# A minibinder for a Robinsoniella DNA ligase, swap by swap

The target is DNA ligase (ATP) from Robinsoniella.

Target sequence: MANEEYIVTGYIYKVRNIYSLVLGRYRNGRLLYKGHITLGVSAGVIKTLVPTGRNPFSILPKGNENAIWVAHQVCTVEYIPNTKGAMRQPVFKGMRLDVYPEEVEE

Starting binder sequence: MKKRLKRVREELKKVGEKILKELKPDPNYEVKANVAGPEKESKNLYYGYVVIILYDKDGEIVFVEAYKVRVILKN

In silico complex, binder last:
């Protein structure tokens, strides 16, 4: 199991109190899209986010058209590492107040 | 650029700490202050948010308020 930090950049409402967070990480000063996390994300966490309306990504895959962009914070995600670079069975483990978004790099 | 954002974030943390001290919450509640952002608004002007969160004994959020804070850095 890996536990790693990701930048929370936005959220997407799915259905009935189910939300996804949109994740990012920096590489050479550029914010890279790192997918979504849904399992473990509560409506309570969403209440603590601050909408800004600003899409921070220069390259954004489809499936994010309904994202609500937020002021950046950091979270921890637990997952099974995949040799292809994808997260297997990712679980949101909480917000990280002690980690600065600009320090979260690939 | 990262250096200035870190300075702004530290100022926002101080604002959050001051707010927590002034709230004097009922001991039955837990209070936290989060910092979100910050971002550059213009040449020497930054903004971010101090998010005050109050939890009850069951860990449920009963109050959230975000304060937008502007910080000017002239150096």
């Amino acid at each position: 199991m890996a536990n790693e930090e990701y930048i929370v950049t936005g959220y997407i409402y799915k259905v009935r109190n189910i939300y996804s967070l949109v994740l990012g990480r920096y590489r050479n000063g550029r914010l890279l899209y790192k997918g979504h996390i849904t399992l473990g994300v509560s409506a309570g966490v969403i209440k603590t986010l601050v909408p800004t309306g600003r899409n921070p990504f220069s390259i954004l895959p489809k499936g994010n058209e309904n994202a609500i962009w937020v002021a950046h914070q950091v979270c921890t995600v637990e997952y099974i590492p995949n040799t292809k670079g994808a997260m297997r069975q990712p679980v949101f483990k909480g917000m990280r107040l002690d980690v600065y978004p600009e320090e979260v790099e690939e | 650029m990262k250096k200035r954002l870190k300075r702004v974030r530290e100022e926002l943390k101080k604002v959050g700490e001051k707010i927590l001290k002034e709230l004097k919450p009922d001991p039955n509640y837990e209070v936290k202050a989060n910092v979100a952002g910050p971002e550059k608004e213009s040449k020497n002007l930054y903004y971010g948010y101090v998010v005050i969160i109050l939890y009850d004994k069951d860990g449920e959020i009963v109050f959230v308020e975000a304060y937008k804070v502007r910080v000017i850095l002239k150096n």

All structures here are computed, and every effect on binding is an estimate that no experiment has tested.

## The binder's first helix and early strands

Q: The first design swaps E to W at position 10 and A to H at position 36. The binder's helical E10 hydrogen-bonds to target Y100, and its first-strand A36 rests against target A71 and Q73. Does predicted binding match, exceed or fall short of the start's?

A: It falls short, so the start remains the current lead. W10 finds no steady partner, and H36 keeps only target Q73. The lost hydrogen bond or the added bulk at 36 could be responsible.

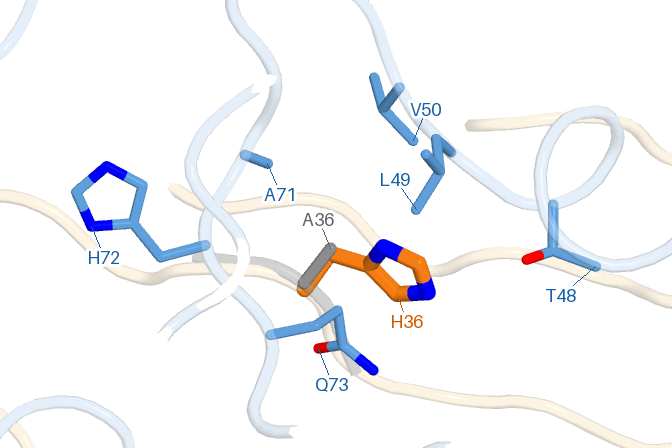
A to H at position 36 near target A71 and Q73, with the old side chain gray, the new one orange and target residues blue. These views use one predicted model apiece and draw its polar contacts as dashes; the text follows the consensus of the predictions, so the two can differ.

Q: The next swaps are N to D at position 34, which touches target L97, and E to M at position 39, a second-strand residue salt-bridged to target R54. Can this design out-bind the current lead?

A: No, it is predicted to fall far short. D34 still touches target L97, while M39 trades the salt bridge for contact with target A71. Losing a charge pair and placing a carboxylate beside leucine may both be costly.

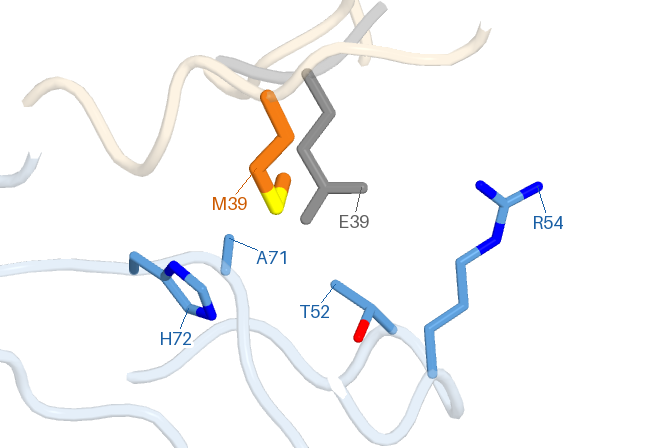
E to M at position 39, near target R54 and A71.

Q: Is binding enhanced by N to R at position 34 alone, replacing the asparagine beside target L97?

A: Yes, predicted binding is enhanced, and this becomes the current lead. R34 hydrogen-bonds to target T48 and Q73 and lies against M95 and L97, while binder V64 gains contact with target T48. Arginine probably suits this mixed patch by pairing a long nonpolar stem with a tip rich in hydrogen-bond donors.

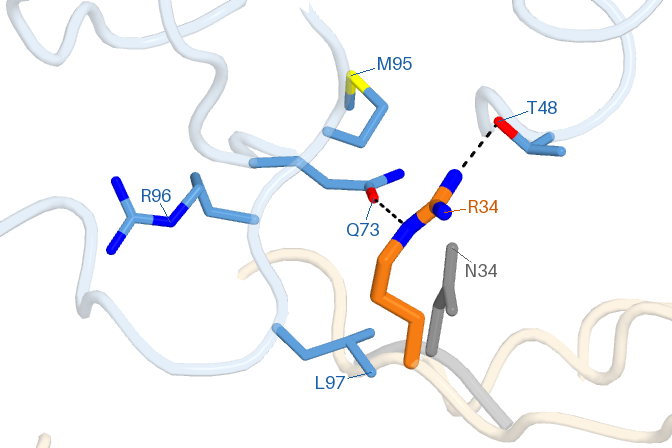
N to R at position 34, among target T48, Q73, M95 and L97.

Q: This design swaps G to K at position 37 and A to S at position 66. The loop glycine shares a backbone hydrogen bond with target H72, and the fourth-strand alanine grazes target V50. Which way does binding move?

A: Predicted binding hardly moves, and the current lead stays. K37 keeps the backbone bond and leans on target H72 and P101, while S66 still grazes target V50. Binder K6 loses its salt bridge to target E103, perhaps offsetting the new contacts.

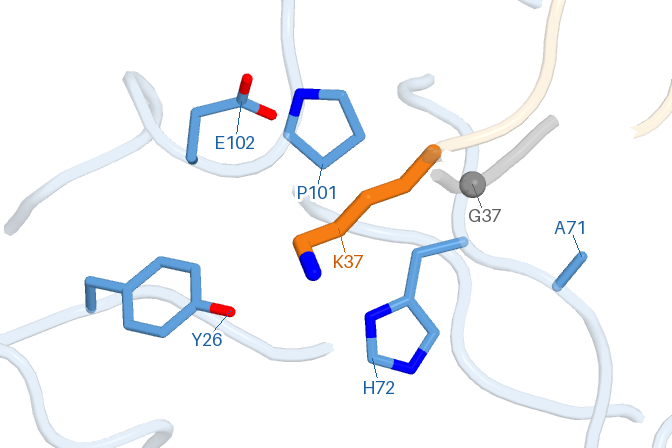
G to K at position 37, near target H72 and P101.

Q: Does it hurt to swap K to Y at position 2 and R to L at position 34? The helical lysine touches target E102 and pairs with E105, and the arginine bonds to target T48 and Q73.

A: Yes, predicted binding suffers badly. Y2 bonds to the backbone of target G29 but gives up the salt bridge. L34 keeps only target L97, and binder V64 loses target K47 and T48. Leucine's side chain cannot hydrogen-bond, a likely cost, though either swap could contribute.

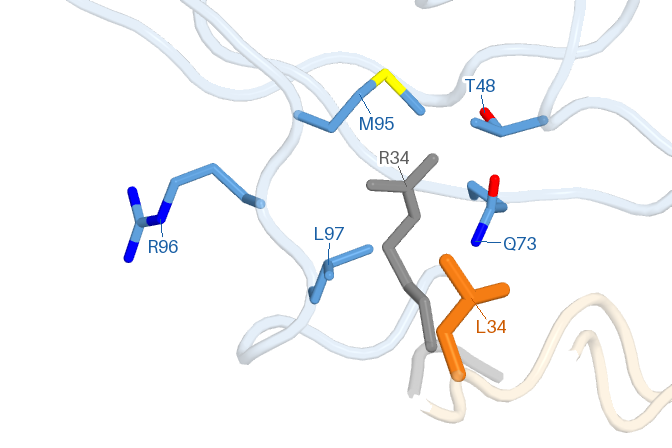
R to L at position 34, near target T48, Q73 and L97.

Q: With only G to T at position 37, whose backbone bonds to target H72, does the design retain, exceed or fall short of the current lead's binding?

A: It falls far short in the prediction. The backbone bond survives, so the contacts offer no explanation. Since the lysine design held level, threonine's branching close to the backbone may be what this loop dislikes.

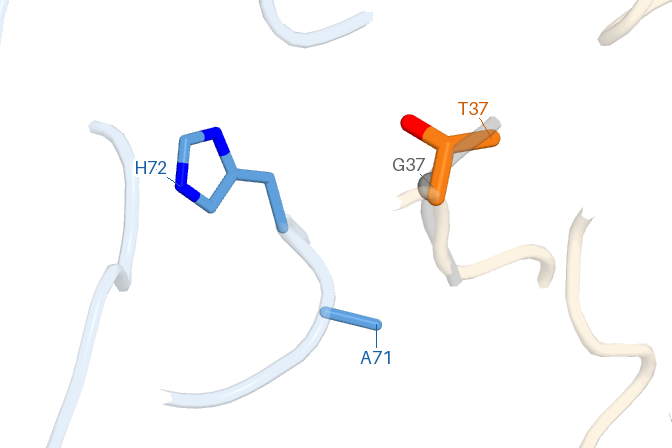
G to T at position 37, beside target A71 and H72.

Q: Now come K to Q at position 2, the partner of target E105, and R to K at position 34, which spans target T48, Q73, M95 and L97. Can this pair out-bind the current lead?

A: No, computed binding is far weaker. Q2 bonds to the backbone of target E102 but has no salt bridge. K34 still bonds to target T48 and Q73 yet misses M95, and binder V64 loses target K47 and T48. Lysine may be an incomplete substitute for arginine, but the charge lost at 2 could also explain the drop.

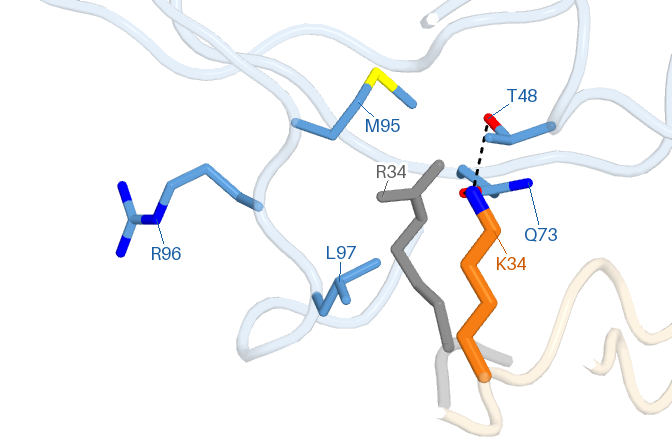
R to K at position 34, near target T48, Q73 and M95.

## The helix and the contacts around target G44 to V50

Q: Is binding enhanced by K to E at position 3, a helix site with no steady target contact, plus I to V at position 61, a loop site touching target G44?

A: Yes, modelled binding is enhanced, and both swaps join the current lead. E3 has no steady partner, V61 still touches target G44, and binder Y47 gains a hydrogen bond to target R54. That bond may help, but neither swap can be singled out.

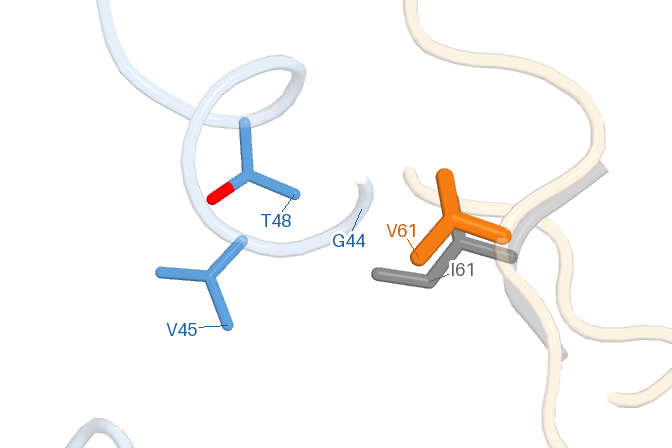
I to V at position 61, near target G44, V45 and T48.

Q: Which way does binding go with E to I at position 10, which bonds to target Y100, and A to L at position 66, which skims target V50?

A: Downward: predicted binding deteriorates. L66 makes fuller contact with target V50, but I10 only brushes target Y100. The added nonpolar contact may not repay the lost hydrogen bond.

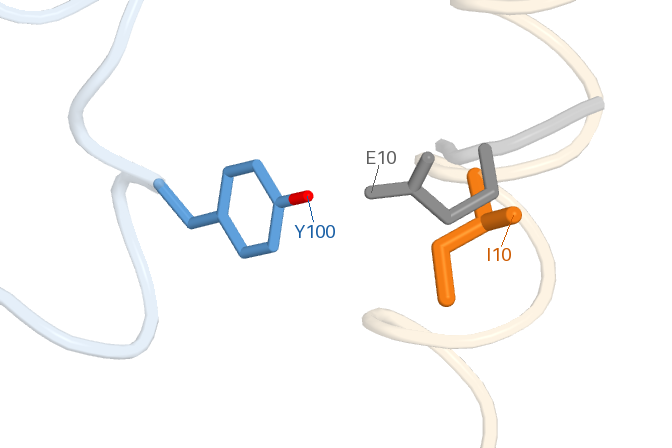
E to I at position 10, beside target Y100.

Q: This design swaps K to R at position 6 and R to Y at position 34. The helical lysine meets target Y100 and E103, and the arginine meets target T48, Q73, M95 and L97. Does binding suffer?

A: Yes, it is predicted to suffer greatly. R6 keeps the salt bridge to target E103 but leaves Y100. Y34 bonds to the backbone of target T48, losing the Q73 bond and M95 contact. Binder E10, V51 and V61 also lose contacts, despite gains elsewhere. A rigid ring at 34 may shift the fit, though its effect is not isolated.

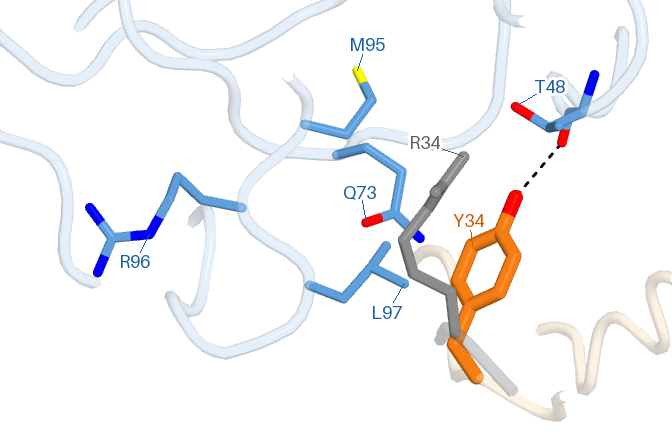
R to Y at position 34, near target T48, Q73 and L97.

Q: Take E to D at position 10, bonded to target Y100, and V to E at position 61, against target G44. Does binding match, exceed or fall short of the current lead's?

A: It is predicted to fall far short, and the binder cannot be placed reliably, so its contacts are unknown. Aspartate may be too short to reach target Y100, or glutamate may be unwelcome beside target G44.

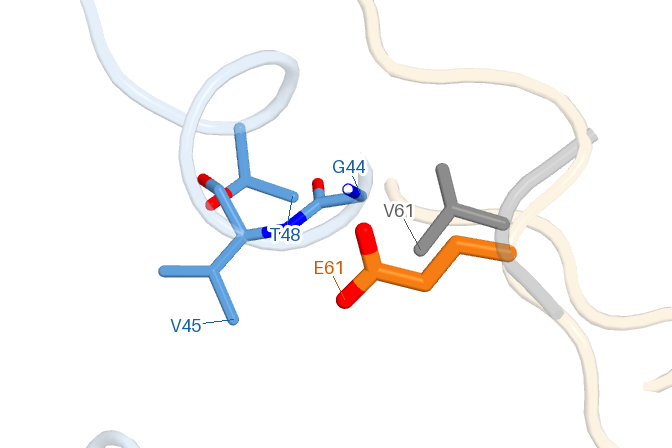
V to E at position 61 near target G44 and T48, with the variant laid onto the earlier design's pose.

## The contacts with target T48, R54 and E102

Q: Can I to S at position 53, where the third strand rests on target T48, out-bind the current lead?

A: No, predicted binding falls short. S53 scarcely reaches target T48, and binder V51 loses its contact there too. Small, polar serine probably cannot cover the threonine as isoleucine does.

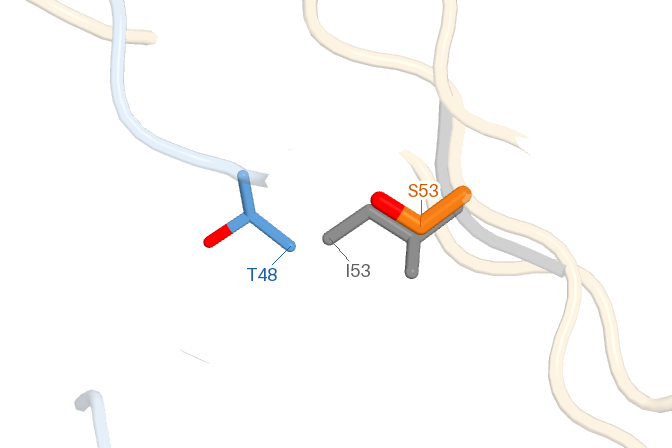
I to S at position 53, beside target T48.

Q: Is binding enhanced by E to Y at position 39, the salt-bridge partner of target R54?

A: No, it is diminished in the prediction. Y39 touches target A71 and bonds to the backbone of H72. As with methionine, new contacts seem a poor exchange for the charge pair, and here no second swap clouds the comparison.

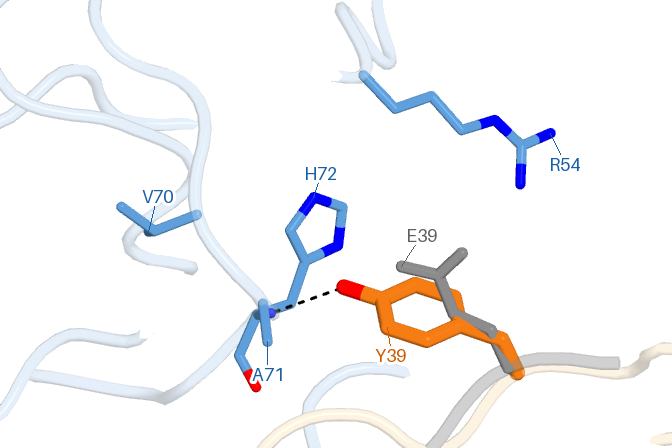
E to Y at position 39, near target R54, A71 and H72.

Q: In which direction does binding shift with L to I at position 5, a helix residue just brushing target E102?

A: No clear shift is predicted, so the current lead stays. I5 sits more firmly against target E102, and binder R9 forms a salt bridge there, but binder Y47 loses its bond to target R54. The changes may cancel.

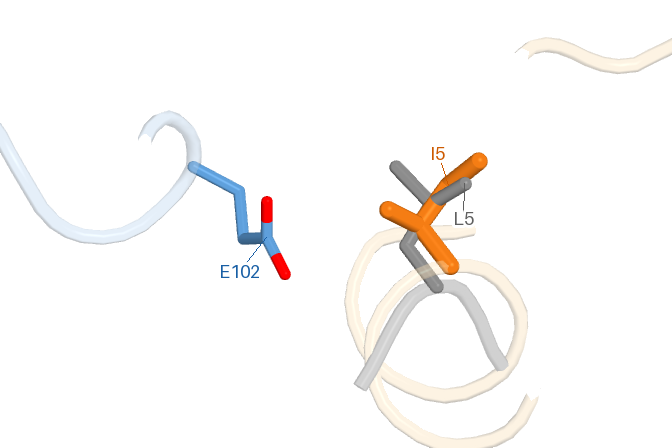
L to I at position 5, beside target E102.

Q: Does it hurt to swap Y to E at position 47, a third-strand residue bonded to target R54, and A to G at position 66, in light contact with target V50?

A: Yes, it hurts predicted binding severely. Neither new residue holds a target contact, and binder V51 loses target T48, although binder E41 now pairs with target R54. Glycine may also loosen the strand.

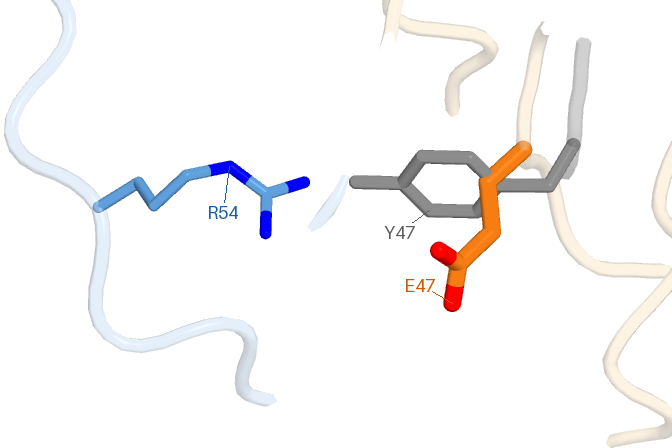
Y to E at position 47, near target R54.

## The rim of the interface

Q: Consider P to V at position 25, in a loop, and K to Q at position 32, on the first strand. Neither old residue steadily touches the target. Does the design retain, exceed or fall short of the current lead's binding?

A: It is predicted to exceed it, and becomes the current lead. Q32 settles against target L97, V25 has no steady contact, and binder V51 loses target T48. The gain could come from the new contact, a change in the loop, or both.

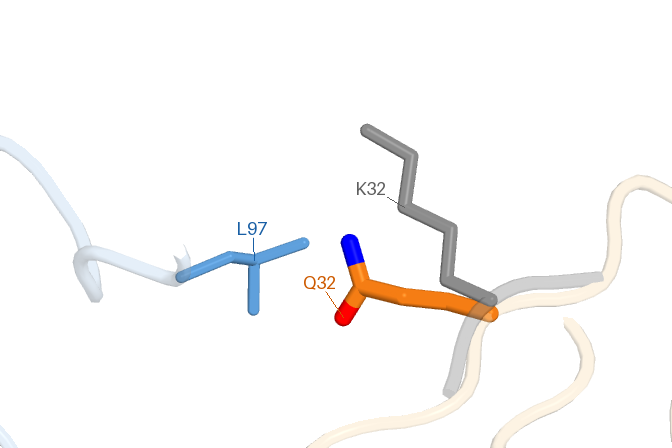
K to Q at position 32, beside target L97.

Q: Can L to I at position 5, which grazes target E102, with S to A at position 42, a second-strand site without a steady partner, out-bind the current lead?

A: No, the prediction is a tie, and neither swap is kept. I5 again meets target E102, binder R9 touches target P101, and A42 remains unengaged. These additions appear too modest to matter.

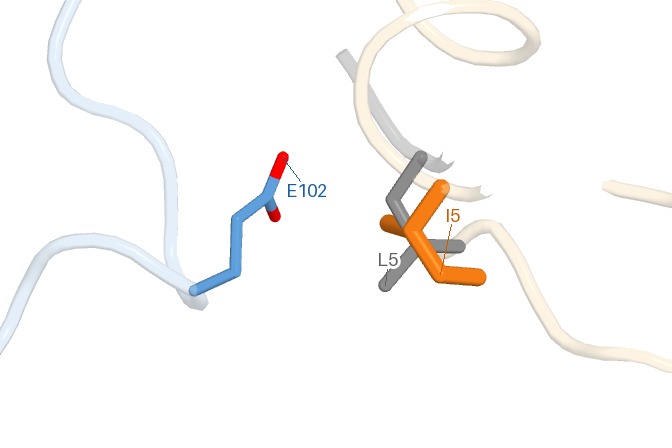
L to I at position 5, next to target E102.

Q: Is binding enhanced by V to A at position 8, a helix residue with no lasting target contact?

A: No, predicted binding is essentially unaltered, and the current lead stands. A8 has no steady partner either, which probably explains the tie.

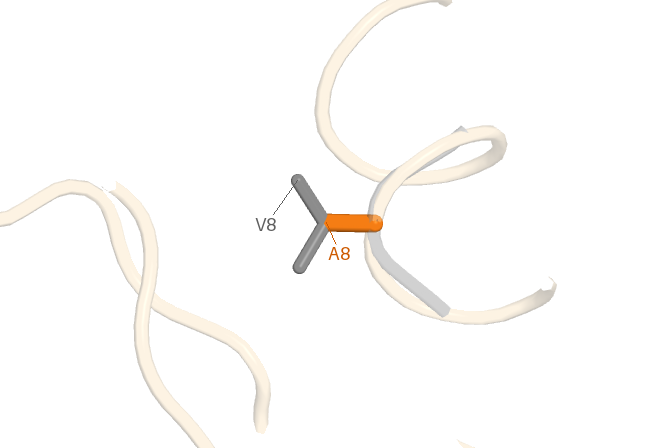
V to A at position 8, with no target residue close enough to draw.

## What this target wants from a binder

The best design overall carries K to E at position 3, P to V at position 25, K to Q at position 32, N to R at position 34 and I to V at position 61. It is predicted to bind far better than the start, with a confidently modelled interface.

Final binder sequence: MKERLKRVREELKKVGEKILKELKVDPNYEVQARVAGPEKESKNLYYGYVVIILYDKDGEVVFVEAYKVRVILKN

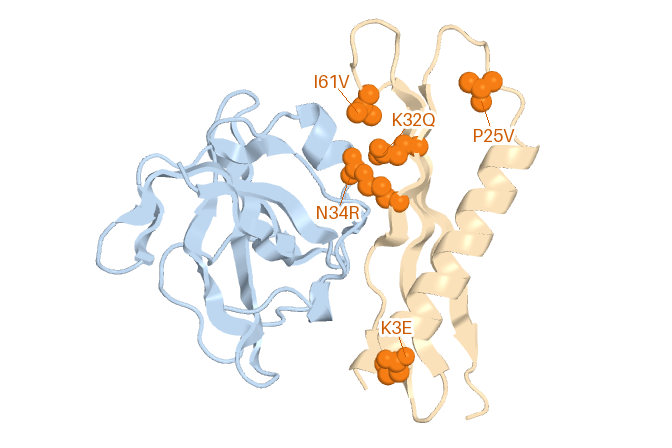
The whole final complex, with the target pale blue, the binder pale orange and side chains that differ from the start as orange spheres.

The predictions most clearly favor arginine at binder position 34, hydrogen-bonding to target T48 and Q73 while covering M95 and L97. Single swaps also support glutamate at 39 opposite target R54 and a sizeable nonpolar side chain at 53 against target T48. At 37, where the backbone meets target H72, they favor glycine over threonine.

Paired swaps give less certain support to lysines at 2 and 6 facing the target's acidic E105 and E103, glutamate at 10 for target Y100, glutamine at 32 beside target L97, tyrosine at 47 for target R54, a small residue at 36 and valine at 61.

The predictions argue against trading salt bridges or hydrogen bonds for nonpolar contact and, more tentatively, against an acid at 61 or glycine at 66. Extra contacts alone do not reliably improve predicted binding.